# Recognition of an HPr domain by an antibody Fv

A histidine sits in a loop at the start of a helix, beside a patch of valine, isoleucine and leucine side chains. It marks the site studied here, on an HPr domain-containing protein from Spirochaetaceae. The binder is an antibody Fv. All structures and binding effects that follow are predicted by computation, and none is measured.

Target sequence: MEKTSAIIHNEKGIHVRPSGLIFKAIMGYSGTIIVTKDGVDTEINDIISILTLGLGHNCQIEISVNGENEKEMIGILKGLFEKSYEFEEQ

Starting Fv: VH: QVQLVESGGGVVQPGRSLRLSCAASGFTFSSYVMHWVRQTTGKGLEWVAIILQNPNIKYYADSVKGRLTISRDNSKNTLYLQMNSLRVEDTALYYCARGLSSGKNTLLAFDIWGQGTMVTVSS VL: DIQMTQSPSTLSASVGDRVTITCRASQSVYIFLAWYQQKPGKAPNLLIYKADTLQSGVPSRFSGSGSGTEFTLTISSLQPDDFATYYCQQGLEGITFGQGTRVEIK

Numbering runs sequentially along each chain rather than by an antibody scheme. Binder residues are marked heavy or light, and the rest, including that histidine, His15, belong to the target. Each mutant is made from and compared with the reference, the best design so far.

## The His15 loop and the Phe23 helix

Think of heavy Tyr59Leu, heavy Leu108Met and light Leu92Thr together as a large predicted downgrade to binding. In the reference, heavy Tyr59 of CDR-H2 lies against His15 and Leu51 and hydrogen-bonds to the Leu51 backbone. Heavy Leu108 of CDR-H3 meets Ile47 and Ile48, and light Leu92 of CDR-L3 meets Phe23. Leucine cannot supply tyrosine's hydrogen bond, which may contribute, but the mutant has no reliable pose from which to read new contacts.

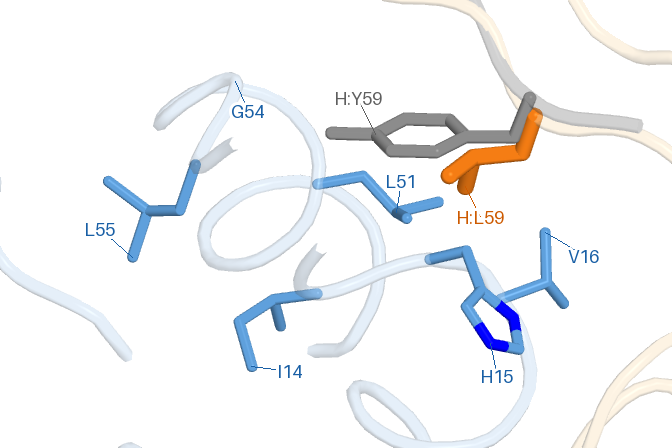
Heavy Tyr59Leu is overlaid on the reference pose near His15, Val16 and Leu51, with the old side chain gray, the new one orange and target residues blue. The close-ups each come from a single predicted structure, whose polar contacts are dashed; the text counts only contacts that most of the models share.

Carrying heavy Thr106Trp and light Leu92Trp, the binder forms a modelled interaction far weaker than that of the reference. The original residues rest on Ile48 and Phe23, respectively. Two indole rings may be too bulky here, though their placement is uncertain.

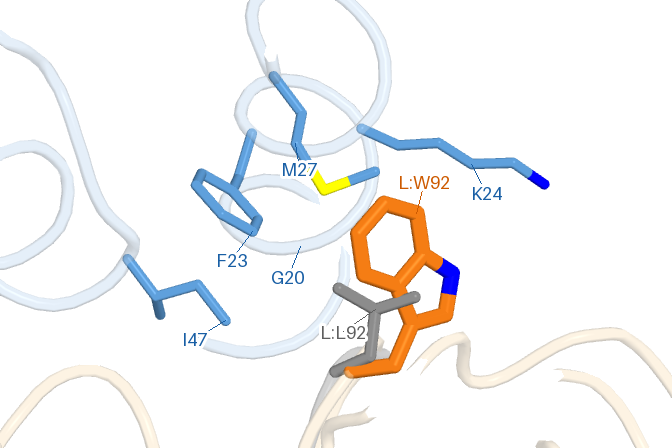
Light Leu92Trp is overlaid on the reference pose near Gly20, Phe23 and Lys24.

Heavy Ala109Phe with light Phe32Leu weakens predicted binding. Light Phe32 of CDR-L1 sits against Phe23 and Met27, whereas leucine only grazes Phe23 and Ile47. Heavy residue 109 has no lasting target contact in either form, but its CDR-H3 neighbours shift. Heavy Asn105 gains a hydrogen bond to the Ile47 backbone, heavy Leu107 reaches Ile48, and heavy Leu108 trades Ile48 for Val16. These gains apparently fail to offset the lost packing.

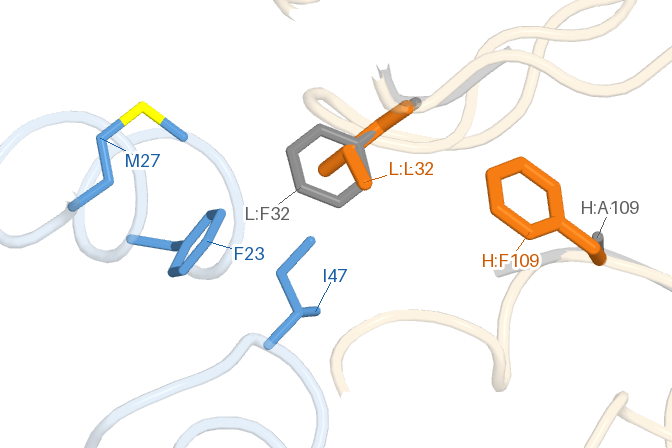
Light Phe32Leu and heavy Ala109Phe appear with Phe23, Met27 and Ile47.

Heavy Tyr59Gln with light Tyr30Leu greatly weakens computed binding. One ring is removed from His15 and Leu51, the other from Lys24 and Met27. No dependable pose emerges, but glutamine, although able to hydrogen-bond, plausibly lacks the broad face that tyrosine offers.

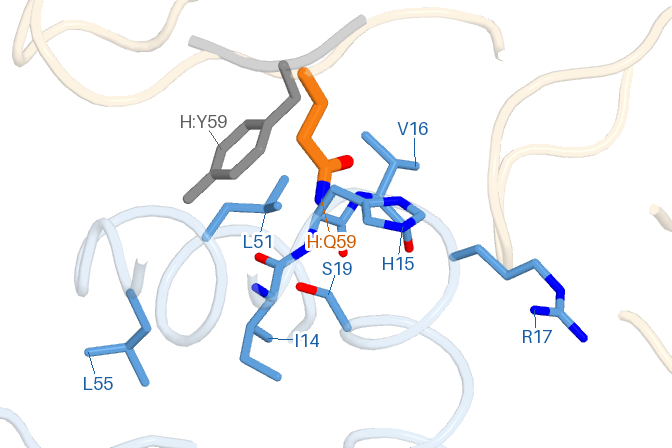
Heavy Tyr59Gln is overlaid on the reference pose near His15, Val16 and Leu51.

There is reason to expect that light Leu92Phe with light Glu93Arg makes binding much weaker. Light Glu93 forms a salt bridge with Arg17 and leans on Leu21, so arginine would put like charges together. Phenylalanine also adds bulk beside Phe23. Both explanations are inferences, since the new geometry is unresolved.

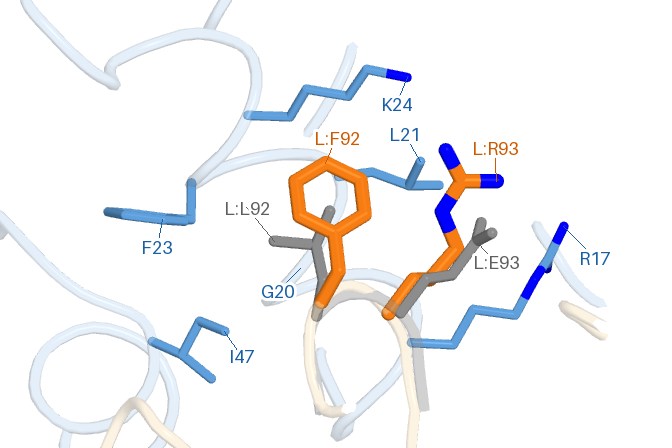
Light Leu92Phe and Glu93Arg are overlaid on the reference pose near Arg17, Leu21 and Phe23.

## The loops around Ile47 and Ile48

Think of heavy Ile57Ser, heavy Lys104Tyr and light Gly94Val as a steep downgrade in predicted binding. Heavy Ile57 covers Thr52 and Gly54, heavy Lys104 lies along Asn45, and light Gly94 brushes Val16 and Arg17. Serine offers less nonpolar surface and the other two need more room, but without a trustworthy pose the cause stays open.

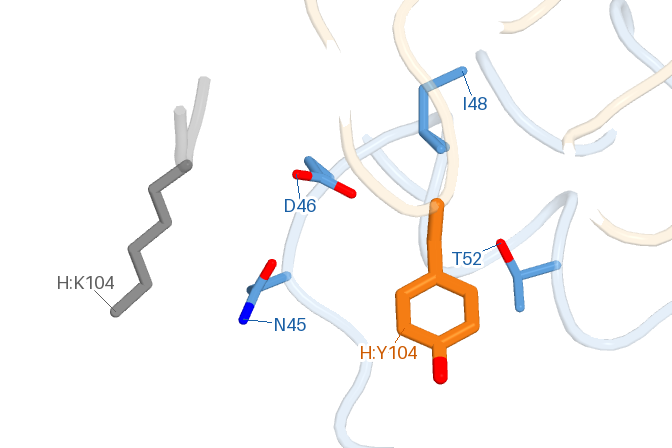
Heavy Lys104Tyr is overlaid on the reference pose near Asn45, Asp46 and Ile48.

Carrying heavy Thr106Asn, heavy Leu108Met and light Leu92Ala, the binder is predicted to hold the target far more weakly than the reference does. The mutant cannot be placed with confidence. The original residues touch Ile47, Ile48 and Phe23, a nonpolar surface that may be less well served by a polar amide, a flexible methionine and a short alanine.

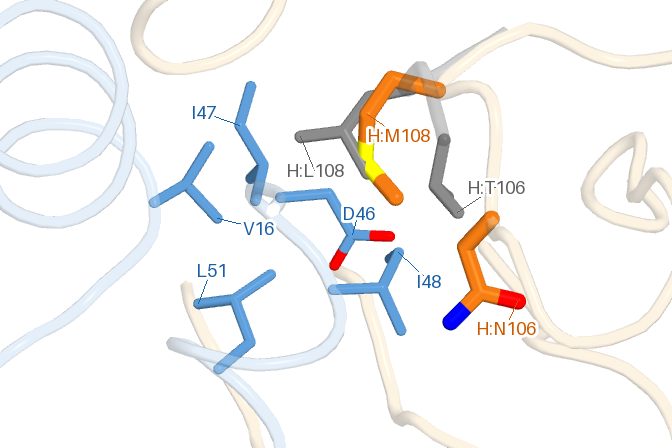
Heavy Leu108Met and Thr106Asn are overlaid on the reference pose near Asp46, Ile47 and Ile48.

Heavy Thr106Gly, light Tyr30Glu and light Phe32Asp, taken together, strengthen predicted binding. Heavy Gly106 gives up threonine's packing against Ile48 and just skims Asp46, Ile47 and Ile48. Light Glu30 keeps the contact with Met27 but not Lys24, and light Asp32 leaves Phe23 and Met27 for a faint touch on Ile47. These thinner contacts do not explain the gain, although glycine might let CDR-H3 settle more easily. This mutant becomes the reference, with all three mutations carried forward.

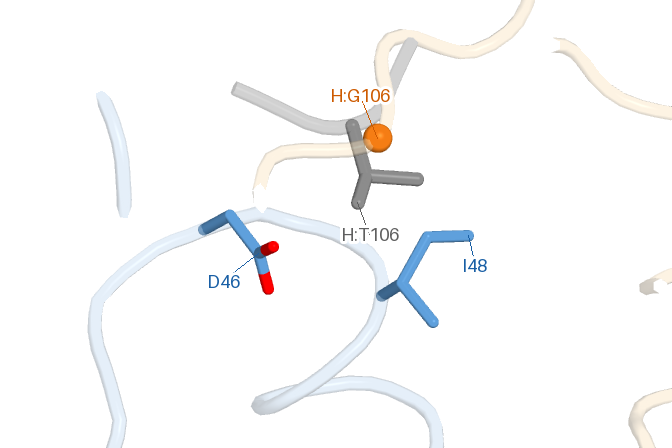
Heavy Thr106Gly appears with Asp46 and Ile48.

## The surface from Ile47 to Thr52

Heavy Ile50Ser, Leu52Pro and Leu108Phe sharply weaken modelled binding. In the reference, heavy Ile50 grazes Val16 and Leu51, heavy Leu52 nestles against Leu51 and Thr52, and heavy Leu108 meets Ile47. The new contacts are unknown, but serine and proline would reduce the nonpolar cover, and proline may also distort CDR-H2.

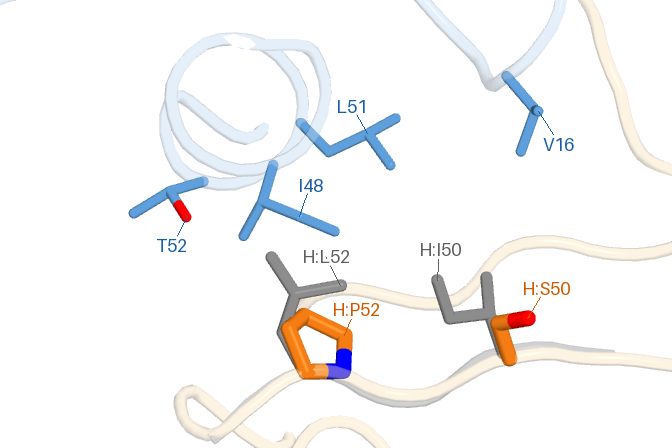
Heavy Leu52Pro and Ile50Ser are overlaid on the reference pose near Val16, Leu51 and Thr52.

There is reason to expect that heavy Ile57Leu, Tyr59Ala and Gly106Phe make binding far weaker. Alanine removes the ring lying on His15, Val16 and Leu51, along with its hydrogen bond. Leucine changes the branching beside Thr52, and phenylalanine may crowd Ile48. No credible pose is available to separate these effects.

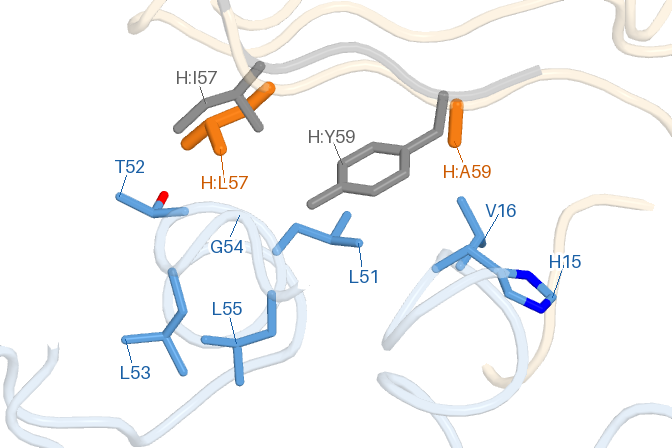
Heavy Tyr59Ala and Ile57Leu are overlaid on the reference pose near His15, Leu51 and Thr52.

Think of heavy Leu52Ser with light Gly91Phe as a major downgrade to expected binding. Serine is probably too small and polar to replace leucine against Leu51 and Thr52. Light Gly91 only brushes Ile47, which need not mean there is room for a ring. The mutant's arrangement on the target remains uncertain.

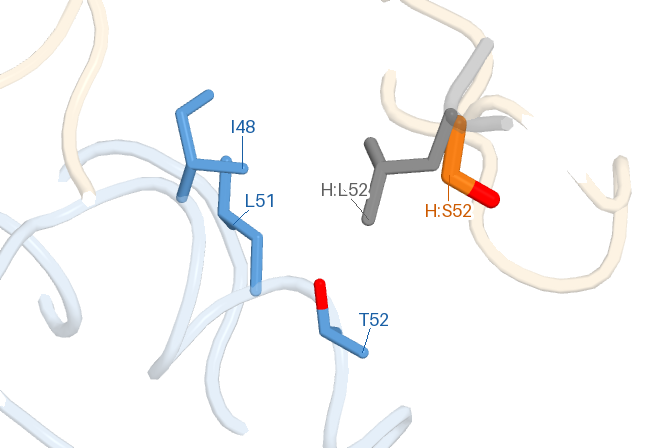
Heavy Leu52Ser is overlaid on the reference pose near Ile48, Leu51 and Thr52.

Carrying heavy Val33Asn and Leu108Phe, the binder forms a computed interaction much weaker than that of the reference. Heavy Val33 of CDR-H1 contacts Ile48, and heavy Leu108 contacts Ile47. An amide and a rigid ring may fit these isoleucines less well than branched aliphatic chains, though no reliable pose confirms it.

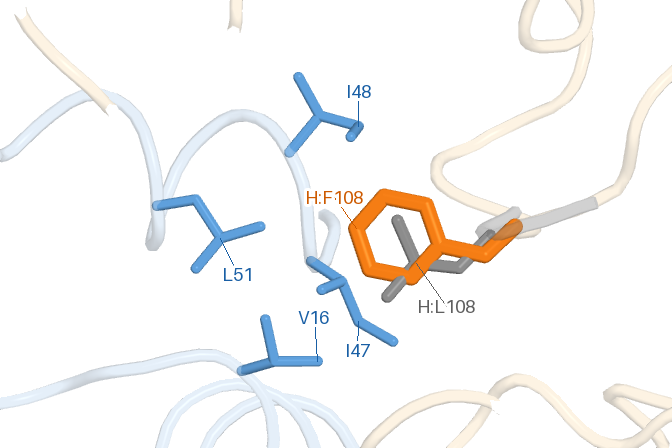
Heavy Leu108Phe is overlaid on the reference pose near Val16, Ile47 and Ile48.

## CDR-H3 and the neighbouring light-chain loops

Heavy Gly106Asp with light Gly94Pro greatly weakens predicted binding. The aspartate still skims Asp46 and Ile47 but no longer Ile48, while proline grazes Val16 and Arg17 as glycine does. Elsewhere, the salt bridge from heavy Asp62 to Lys12 disappears. That loss and repulsion from Asp46 are both plausible contributors.

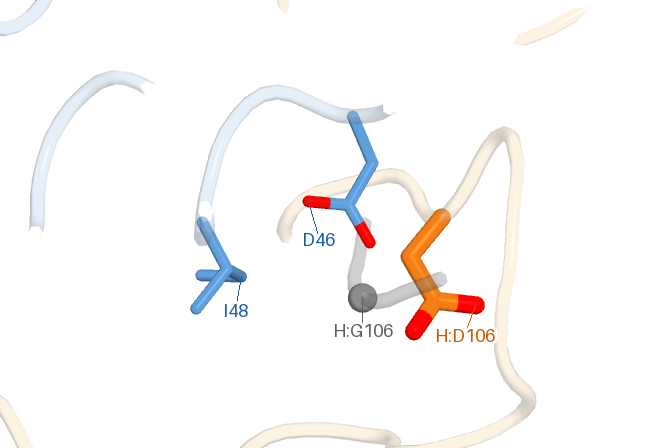
Heavy Gly106Asp appears with Asp46 and Ile48.

Heavy Ile50Phe and Lys104His severely weaken modelled binding. Both original contacts are slight, the isoleucine's with Val16 and Leu51 and the lysine's with Asp46. Phenylalanine may overfill its space, and histidine gives up most of the positive charge near an acid, but neither can be positioned with confidence.

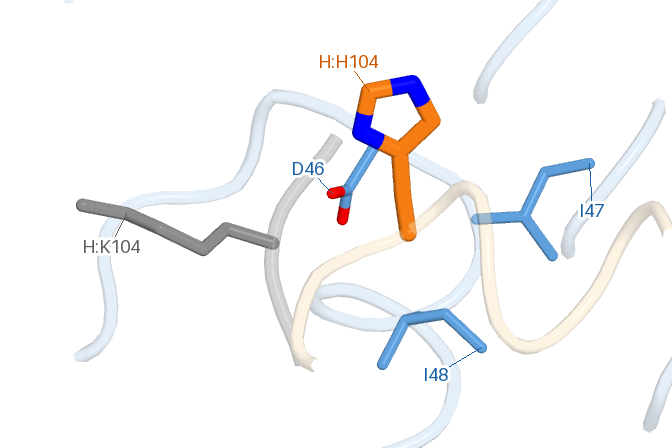
Heavy Lys104His is overlaid on the reference pose near Asp46, Ile47 and Ile48.

There is reason to expect that heavy Gly103Ser, heavy Leu108Ile and light Ser28Leu make binding much weaker. Heavy Gly103 and light Ser28 merely approach Ile48 and Lys24, respectively, whereas heavy Leu108 rests against Ile47. Even a change in branching may matter there, although three mutations and an unsettled pose allow no firm attribution.

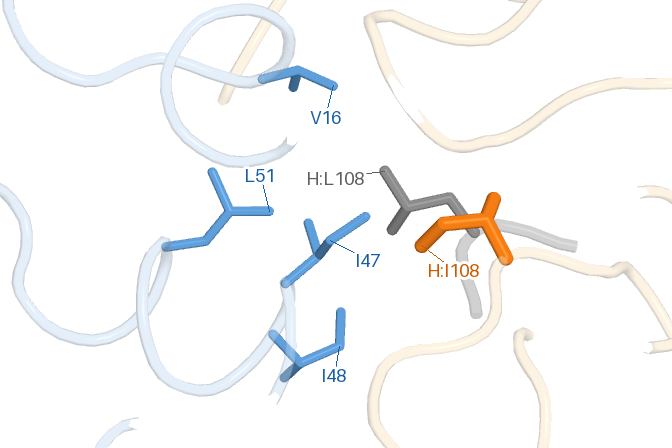
Heavy Leu108Ile is overlaid on the reference pose near Ile47, Ile48 and Leu51.

Think of heavy Asn105Leu, heavy Leu108Gly and light Glu93Ile as a large downgrade in computed binding. In this reference, the heavy Asn105 backbone hydrogen-bonds to Asp46, and light Glu93 touches Leu21 while forming its salt bridge with Lys24. Isoleucine cannot keep that bridge, and glycine leaves no side chain for Ile47. These losses are likely costs, but no dependable pose shows what survives.

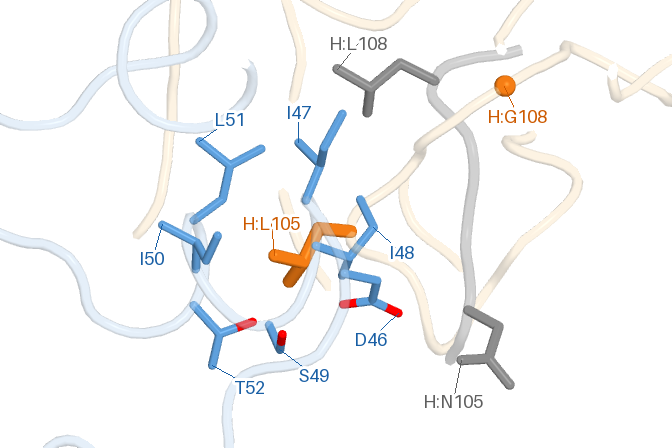
Heavy Asn105Leu and Leu108Gly are overlaid on the reference pose near Asp46, Ile47 and Ile48.

Carrying heavy Gly103Lys and light Asp32Tyr, the binder forms a predicted interaction stronger than that of the reference. Where aspartate only grazes Ile47, light Tyr32 lies against Phe23 and Met27, recovering the contacts of the starting phenylalanine. Heavy Lys103 loses glycine's faint touch on Ile48 and finds no steady partner. The restored ring is the more visible explanation, but neither mutation is tested alone. Both are kept.

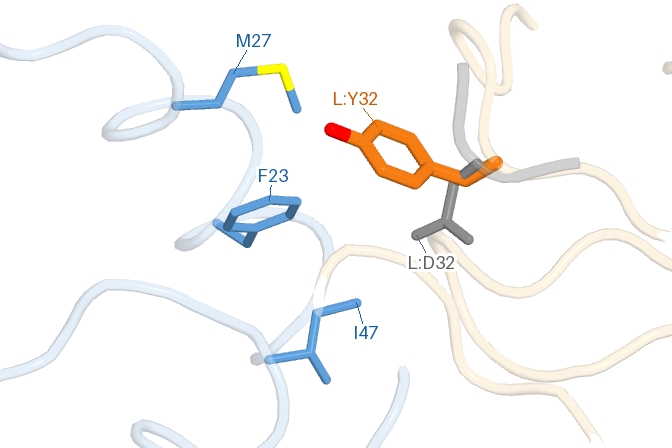
Light Asp32Tyr appears with Phe23, Met27 and Ile47.

## The whole interface

This last mutant is the best design overall, with a confidently modelled interface and far stronger predicted binding than the starting Fv. Its net mutations are heavy Gly103Lys, heavy Thr106Gly, light Tyr30Glu and light Phe32Tyr.

Final Fv: VH: QVQLVESGGGVVQPGRSLRLSCAASGFTFSSYVMHWVRQTTGKGLEWVAIILQNPNIKYYADSVKGRLTISRDNSKNTLYLQMNSLRVEDTALYYCARGLSSKKNGLLAFDIWGQGTMVTVSS VL: DIQMTQSPSTLSASVGDRVTITCRASQSVEIYLAWYQQKPGKAPNLLIYKADTLQSGVPSRFSGSGSGTEFTLTISSLQPDDFATYYCQQGLEGITFGQGTRVEIK

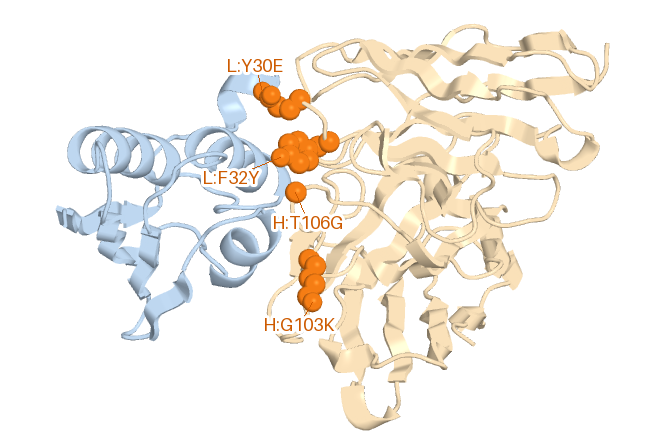
The final complex shows the target in pale blue and the binder in pale orange, with side chains that differ from the start as orange spheres.

Because every mutant combines mutations, preferences at single positions are inferred. The predictions favor aliphatic cover for Ile47, Ile48, Leu51 and Thr52, supplied by heavy Val33, Leu52, Ile57 and Leu108. Aromatic rings flank this centre. Heavy Tyr59 lies on His15 and hydrogen-bonds to the Leu51 backbone, heavy Trp47 meets Val16, and light Tyr32 joins light Leu92 at Phe23. A ring at light 32 appears useful but not essential, since one improved mutant has aspartate there. Acidic heavy Asp62 and light Glu93 pair with Lys12 and Lys24, while light Glu30 suits the edge by Met27 and glycine suits heavy 106.

The predictions disfavor combinations that replace heavy Tyr59, heavy Leu52, heavy Leu108 or light Leu92, even with similar side chains. They also argue against bulk or negative charge at heavy 106, larger residues at light Gly91 and Gly94, and loss of the acid at light 93.